Single substitutions in an antibody Fv modelled against a ubiquitin-like protein

The target was a ubiquitin-like protein, possibly a single domain of it, with the sequence: MITAKTSSGFEIELDENIFRKDTELTEAMVFLDTDASGKCLFTAINHLLGPEGKKRLYEHLRTPEGTVALDDLAKAFGELVSCIKDGKNSASSPT

The starting Fv, numbered sequentially along each chain, was: VH: QVQLKQSGPGLVQPSQSLSITCTVSGFSLYVSSVHWVRQSPGKGLEWLGVILAMDEGEYNTPFTSRLSINKDNSKSQVFFKMNSLQSNDTAIYYCARLVQLFYTLRAYWGQGTLVTVSA VL: DILLTQSPVILSVSPGERVSFSCRASQSISNALHWYQQRTNGSPRLLIKYASSLDSGIPSRFSGSGSGTDFTLSINSVESEDIADYYCQQSITFPLTFGAGTKLELK

Co-folded model of the target and the binder:
């Protein structure tokens, strides 16, 4: 588990091995922005964060108008993925 | 504001390799795909391939043996490399962000790189 | 691969006329058909997405229609700035494919 942080200040514990453990996440990531239905995008978010993690991220990103902008969500999701792949903006938990 | 900026024009000798760098901003390569398309008098607009979010490339069948697309996510750079160029590979080469989500499209194109393969 | 056939090759019209561009797919692509404008020395510019939706900032004189295999781009009153090449593109499957284009010119 690592602590992942976004530039907006969102923090969450993520499994640094998730891409090897979760084939459905990895599959969804392949076609993330080439799937017109949007199912791949939301499958990837749900699998990376889980239902509670996704809920926390949405509340963190929610605008005063009560919406979550797709561009803000995509930016935050990309930053969380970078923490796993590159270790950027992360803190590893001791085992 | 999504932008794609390509490395400058090239003169390539026959049988040599072409390398183009596409530097992107306004979106993250960690979760985004980037497409490559060329435009030539002989074949018009031709999709060459895509680098996907999981660093996997998918290539148009005629180019699978000589095309590789790679990226550096943290530097926001996509690298296009095509080997064994011939005169009919003379074209304008584009990188493009083509986002298909929720049955809509957002499209952003680089400025294009003119590549001339000398006779 | 899905072949997109555009017709005619050239449209010559006077300012203010209505014009239509045709794109036919070799198999059904549902509504996953997009239209681009390309001016001399420019990159492709998205006009219409998913057959009929205008992209942001595109003038309302542009419209699109069709589904399945037959698609139409229309300009209801041509202006001098509309002089360009027009391309259709499908996105239902890889490889992505484009039509050969229709050139719009003024008489």
């Amino acid at each position: 588990m690592i602590t992942a942080k976004t530039s907006s200040g969102f923090e969450i514990e993520l499994d640094e091995n998730i891409f090897r453990k979760d084939t459905e996440l990895t599959e969804a990531m392949v076609f993330l922005d080439t799937d017109a239905s949007g199912k791949c995008l939301f499958t990837a978010i749900n699998h990376l964060l889980g239902p509670e993690g996704k809920k926390r991220l949405y509340e963190h990103l929610r605008t005063p108008e009560g919406t979550v902008a797709l561009d803000d969500l995509a930016k935050a999701f990309g930053e969380l993925v970078s923490c796993i792949k590159d270790g950027k903006n992360s803190a590893s938990s001791p085992t | 504001q999504v932008q794609l900026k390509q490395s400058g024009p090239g003169l390539v000798q026959p049988s040599q390799s072409l390398s183009i760098t596409c530097t992107v901003s306004g979106f993250s390569l960690y979760v985004s795909s980037v497409h490559w398309v060329r435009q030539s008098p002989g074949k018009g607009l031709e999709w060459l391939g895509v680098i996907l979010a999981m660093d996997e490339g998918e290539y148009n069948t005629p180019f699978t043996s000589r095309l590789s697309i790679n990226k550096d996510n943290s530097k926001s750079q996509v690298f296009f490399k095509m080997n064994s160029l011939q005169s009919n590979d003379t074209a304008i080469y584009y990188c493009a962000r083509l986002v298909q989500l929720f049955y809509t499209l957002r499209a952003y194109w680089g400025q294009g790189t003119l590549v001339t393969v000398s006779a | 691969d899905i072949l997109l056939t555009q017709s005619p090759v050239i449209l010559s019209v006077s300012p203010g006329e209505r014009v239509s561009f045709s794109c036919r797919a070799s198999q059904s692509i549902s509504n996953a058909l997009h239209w681009y404008q390309q001016r001399t020395n420019g990159s492709p510019r998205l006009l219409i997405k998913y057959a009929s939706s205008l992209d942001s900032g595109i003038p309302s004189r542009f419209s699109g229609s069709g589904s399945g295999t037959d698609f139409t781009l229309s300009i209801n009153s041509v202006e001098s700035e509309d002089i360009a090449d027009y391309y259709c593109q499908q996105s239902i499957t890889f490889p992505l494919t484009f039509g050969a284009g229709t050139k719009l010119e003024l008489k």

All structures and outcomes described here were predicted by computation, and none was measured in an experiment.

The first variant carried VH Ser33→Pro in CDR-H1 of the starting design, which served as the template, the best design so far. The serine had hydrogen-bonded to target Asp33 through both backbone and side chain. In the model, the substitution appeared to leave the Fv worse at binding the target. Proline merely rested against the aspartate, and although the VH Ala53 backbone picked up a bond to that residue, VH Met54 left target Phe19 and Lys85. Having neither a hydroxyl nor an amide hydrogen, proline probably could not satisfy the carboxylate as serine had.

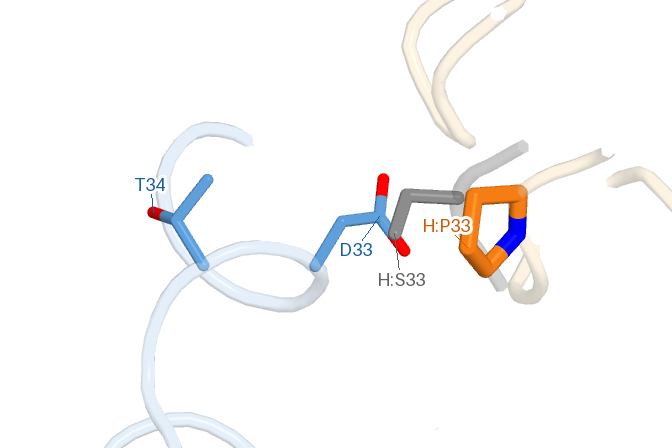
VH Ser33→Pro beside target Asp33 and Thr34, with the old side chain in gray, the new one in orange and target residues in blue. Throughout, dashed lines are the polar contacts of just the one model drawn; only those that persist from model to model count as bonds in the text.

VH Glu58→Ile replaced a CDR-H2 residue that only grazed target Phe31. The variant was predicted to preserve affinity. Isoleucine made equally marginal contact, while VH Leu52 shifted from target Val30 to Phe31 and VH Met54 left Phe19. The position seemed too peripheral for a hydrophobic side chain to gain anything from the aromatic ring.

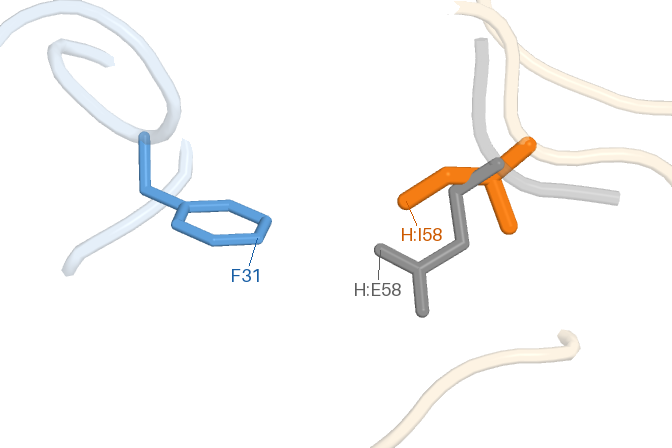
VH Glu58→Ile with target Phe31.

VH Val31→Thr altered a CDR-H1 residue that lay against target Leu32, Phe77, Gly78 and Val81. The computed effect on binding was neutral. Threonine, which has nearly the shape of valine, kept all of these contacts, and this largely nonpolar patch apparently tolerated its hydroxyl.

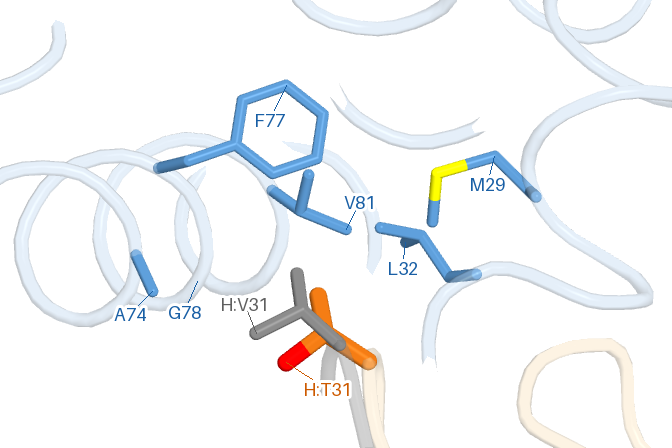
VH Val31→Thr among target Leu32, Phe77, Gly78 and Val81.

VH Asp55→Glu lengthened an acidic CDR-H2 side chain that had lain just within reach of target Lys85. With this substitution, the Fv was predicted to grip the target about as well as before. Glutamate found no lasting partner, and VH Leu52 lost contact with target Val30. The nearby opposite charge had probably contributed little, as is common for exposed side chains.

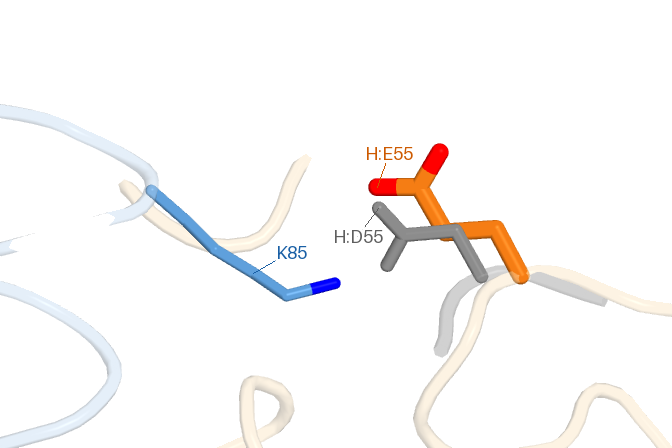
VH Asp55→Glu with target Lys85.

VH Gln100→Lys fell in CDR-H3, where the glutamine formed a main-chain hydrogen bond with the backbone of target Asp33 and lay against Thr34 and Ala36. The template was predicted to remain by far the better binder. Lysine touched target Asp33 and Thr34, but the backbone bond and the Ala36 contact were gone. Although this target loop is acidic, no salt bridge formed, which suggested that a charged group was poorly accommodated at so close an approach.

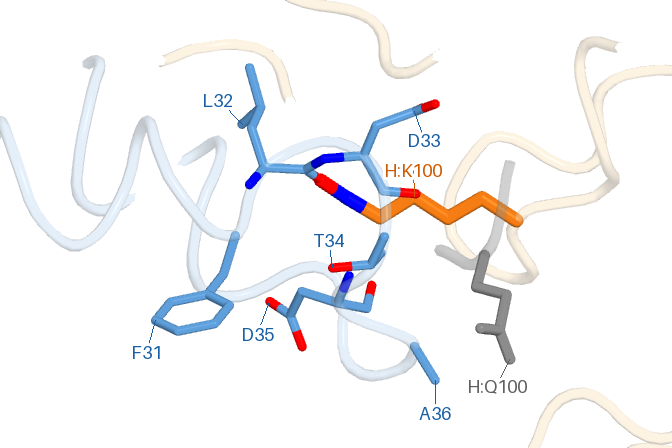
VH Gln100→Lys against the target loop containing Asp33, Thr34 and Ala36.

VH Ser32→Lys changed a CDR-H1 residue in only faint contact with target Asp33. In the model, it appeared to make the Fv a much poorer binder. No reliable bound arrangement emerged, so new contacts could not be assigned. One possibility was that a long side chain did not fit between VH Val31 and Ser33, both of which engaged the target.

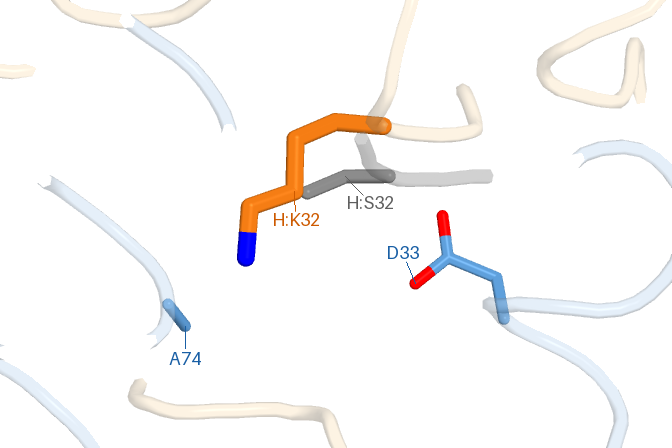
VH Ser32→Lys with target Asp33 and Ala74.

VH Val31→Ala shortened the CDR-H1 side chain that met target Leu32, Phe77, Gly78 and Val81. The variant was classed as preserving predicted affinity. Alanine only brushed target Met29, Leu32, Asp33 and Gly78. Elsewhere, VH Glu56 gained contact with target Val30 and VH Phe102 with Ser37, while VH Leu101 left Asp33. Taken with the threonine result, this implied that the valine's packing was dispensable or readily compensated.

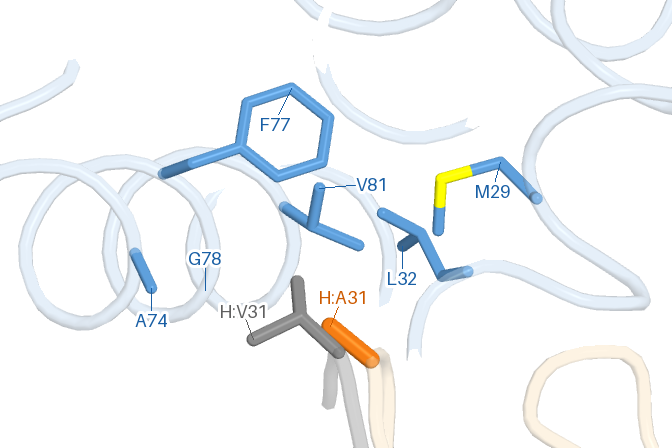
VH Val31→Ala near target Met29, Leu32, Gly78 and Val81.

VH Leu101→Ile moved the branch point of a CDR-H3 side chain that rested on target Asp33 and Leu41. No appreciable effect on binding was predicted. Isoleucine retained the Asp33 contact and lost that with Leu41, so the exact shape of this aliphatic residue seemed to matter little.

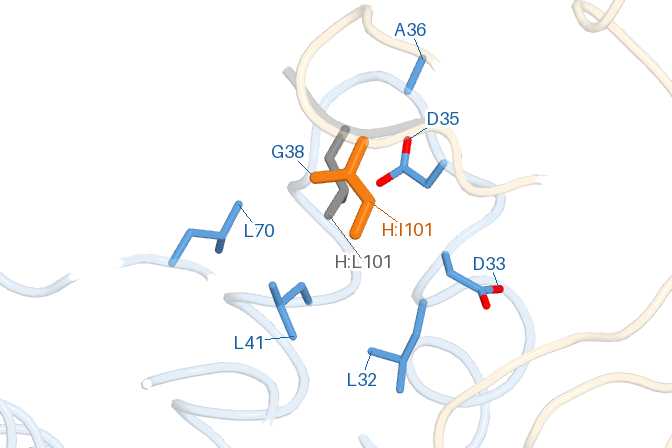
VH Leu101→Ile near target Asp33, Leu41 and Leu70.

VH Phe102→Ile removed an aromatic ring from CDR-H3. The phenylalanine had nestled against target Gly38, Phe42 and Leu70, with its backbone hydrogen-bonded to that of Ala36. With isoleucine, the Fv was predicted to hold the target less well. Only a glancing contact with target Leu70 remained, and the backbone bond was lost. VH Leu52 and Met54 also gave up contacts, while the VH Ser74 backbone bonded to target Lys88, suggesting that the Fv had shifted. The broad ring was probably needed to fill this hydrophobic site and hold the loop in place.

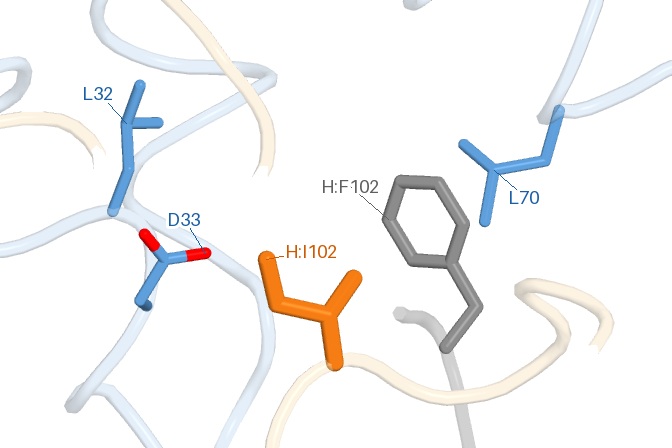
VH Phe102→Ile with target Leu32, Asp33 and Leu70, showing the old binder laid onto the new pose.

VH Leu52→Tyr enlarged a CDR-H2 residue that sat on target Val30. The variant was predicted to match the template as a binder. Tyrosine reached both target Val30 and Phe31, but VH Met54 lost contact with Lys85. There was evidently room for a ring, though the added surface brought no net benefit.

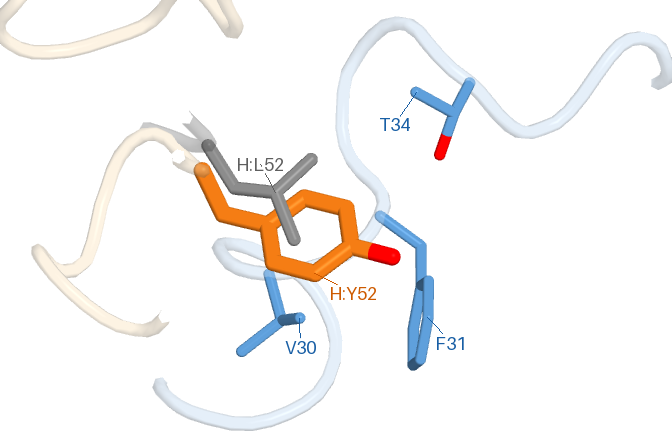
VH Leu52→Tyr with target Val30, Phe31 and Thr34.

VH Ser32→His returned to the CDR-H1 serine at the fringe of target Asp33. In the model, the substitution appeared to weaken binding. Histidine hydrogen-bonded to the aspartate, and VH Val99 came into contact with it, but the salt bridge from VH Arg97 to that same residue disappeared. Contacts of VH Leu52 with target Val30 and of VL Phe94 with Thr34 were also lost. As with lysine, extra bulk probably disturbed the surrounding arrangement, at a cost that the new bond did not repay.

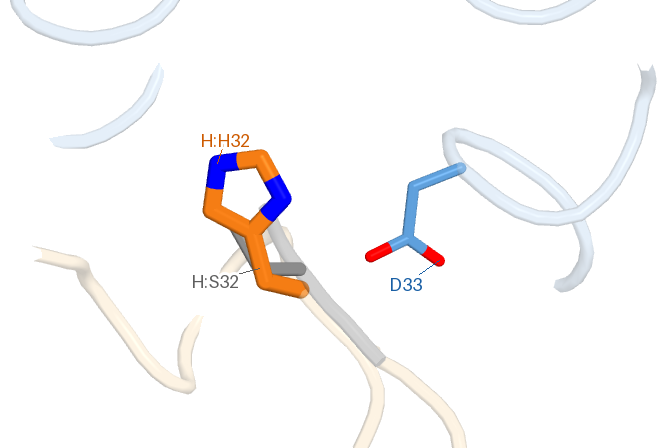
VH Ser32→His with target Asp33.

VH Tyr30→Asn replaced a CDR-H1 ring that lay against target Ser82 and Lys85 and hydrogen-bonded to Asp86. The variant was predicted to enhance affinity and became the new template. Asparagine bonded to both target Ser82 and Asp86, stayed against Lys85 and added a backbone hydrogen bond to it, while VH Ser28 also bonded to Ser82. Several packing contacts changed elsewhere, including the loss of VH Met54 from target Phe19. A compact amide, able to donate and accept hydrogen bonds, seemed to suit this polar helical face better than a large ring.

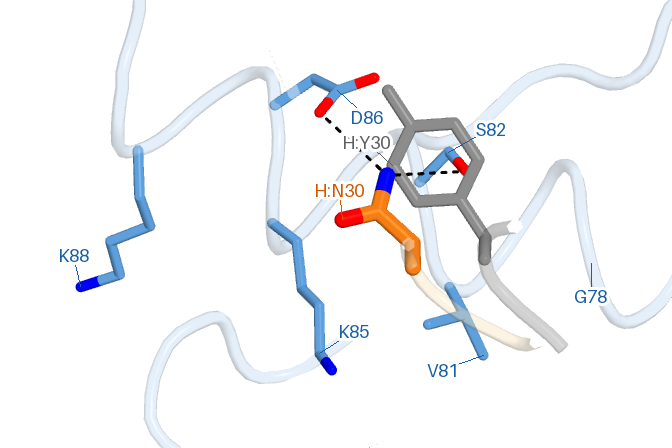
VH Tyr30→Asn beside target Ser82, Lys85 and Asp86.

VH Ser32→Asp, made on the Asn30 template, introduced an acid at the CDR-H1 position that barely reached target Asp33. The computed effect on binding was strongly unfavorable, and the complex could not be modelled with confidence. Repulsion between the carboxylates may have contributed. Since basic, aromatic and acidic replacements had all fared poorly, however, a shared explanation was that the site required something as small as serine.

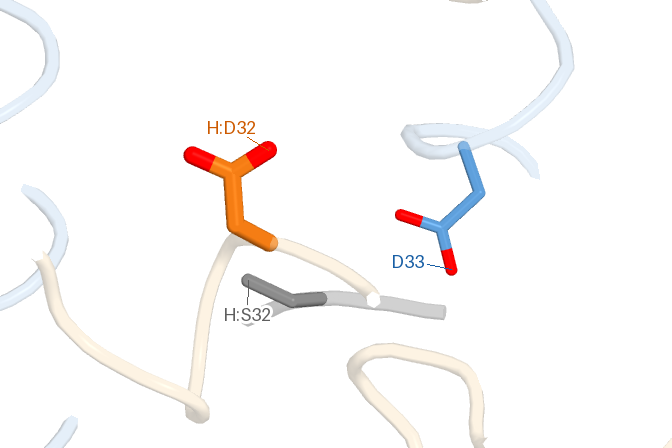
VH Ser32→Asp with target Asp33.

VH Ala53→Pro altered a CDR-H2 residue whose backbone, in the current template, hydrogen-bonded to target Lys85. With proline, the Fv was predicted to grip the target better, and this variant became the template in turn. The ring settled on target Met29 and Val30, VH Met54 gained Phe19 and Thr26, and VH Gln100 gained Ala36. The backbone bonds to target Lys85 from VH positions 30 and 53 were lost, as was the contact of VH Leu52 with Phe31. Proline probably supplied nonpolar surface and stiffened the loop in a shape that fitted this hydrophobic patch.

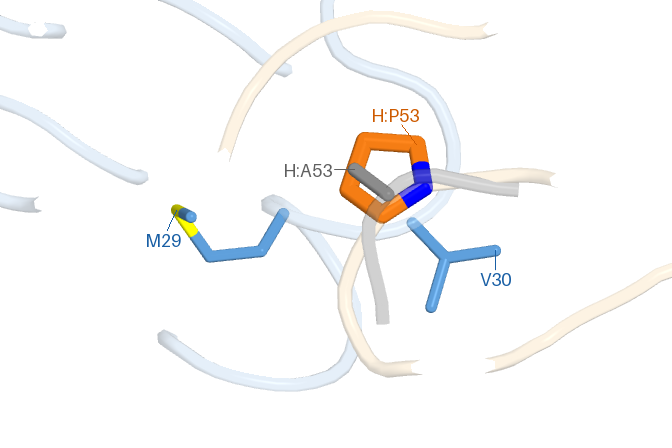
VH Ala53→Pro against target Met29 and Val30.

VH Leu98→Phe was made in CDR-H3 of the template carrying Asn30 and Pro53, where the leucine scarcely touched target Asp33. The variant and the template were predicted to be evenly matched. Phenylalanine remained just as remote, so its extra surface apparently had nothing on the target to engage.

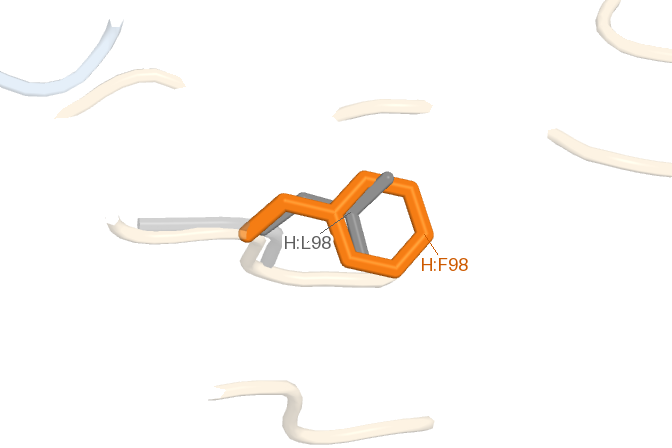
VH Leu98→Phe, with no target residue close enough to be drawn.

VH Glu56→Lys reversed the charge of a CDR-H2 residue lying against target Val30. In the model, the Fv appeared no better or worse at binding. Lysine kept the same contact, which suggested that it depended on the methylene groups common to both side chains rather than on charge.

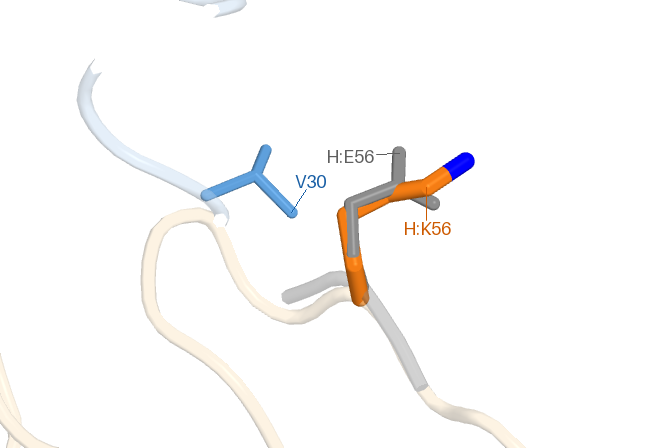
VH Glu56→Lys with target Val30.

VH Gln100→Glu exchanged the amide for a carboxylate at the CDR-H3 residue that bonded to the backbone of target Asp33 and lay against Thr34 and Ala36. The variant was predicted to lower affinity sharply. Glutamate kept the backbone bond and the Thr34 contact but lost Ala36, and VH Leu52 and Pro53 came away from the target's Met29–Val30 patch. Repulsion from target Asp33 and Asp35 was plausible, but the similarly large loss with lysine pointed to a need for a neutral side chain.

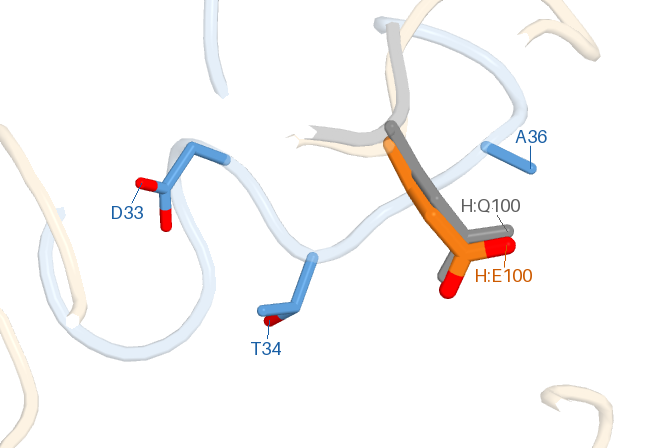
VH Gln100→Glu with target Asp33, Thr34 and Ala36.

The best design overall therefore combined VH Tyr30→Asn and VH Ala53→Pro with an unchanged VL. It was predicted to bind far better than the starting Fv, through a confidently modelled interface, and its sequence was: VH: QVQLKQSGPGLVQPSQSLSITCTVSGFSLNVSSVHWVRQSPGKGLEWLGVILPMDEGEYNTPFTSRLSINKDNSKSQVFFKMNSLQSNDTAIYYCARLVQLFYTLRAYWGQGTLVTVSA VL: DILLTQSPVILSVSPGERVSFSCRASQSISNALHWYQQRTNGSPRLLIKYASSLDSGIPSRFSGSGSGTDFTLSINSVESEDIADYYCQQSITFPLTFGAGTKLELK

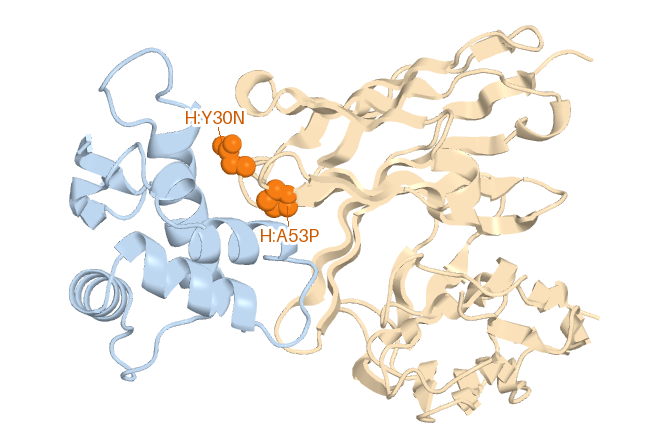
The final complex, with the target in pale blue, the Fv in pale orange and the substituted side chains, VH Asn30 and Pro53, as orange spheres.

The predictions favored a binder organized around the target loop from Asp33 to Gly38. Target Asp33 was best served by hydrogen bonds from VH Ser33, a salt bridge from VH Arg97 and a backbone bond from a neutral glutamine at VH position 100. VH Phe102 and Tyr103 paired with the backbone of target Ala36, and the aromatic ring of Phe102 covered Gly38, Phe42 and Leu70. VH Arg106 added a salt bridge to target Asp71, although neither arginine nor Tyr103 was tested by substitution.

The flanking helices called for different chemistry. The polar face at target Ser82, Lys85 and Asp86 favored small hydrogen-bonding side chains, VH Asn30 supported by Ser28, whereas the patch at target Phe19, Thr26, Met29 and Val30 favored the nonpolar VH Pro53 and Met54. VH positions 31, 52, 55, 56, 58, 98 and 101 accepted the replacements tried without predicted gain. The models argued against enlarging VH Ser32, placing proline at VH position 33, introducing either charge at VH position 100, or exchanging the ring of VH Phe102 for a smaller branched side chain.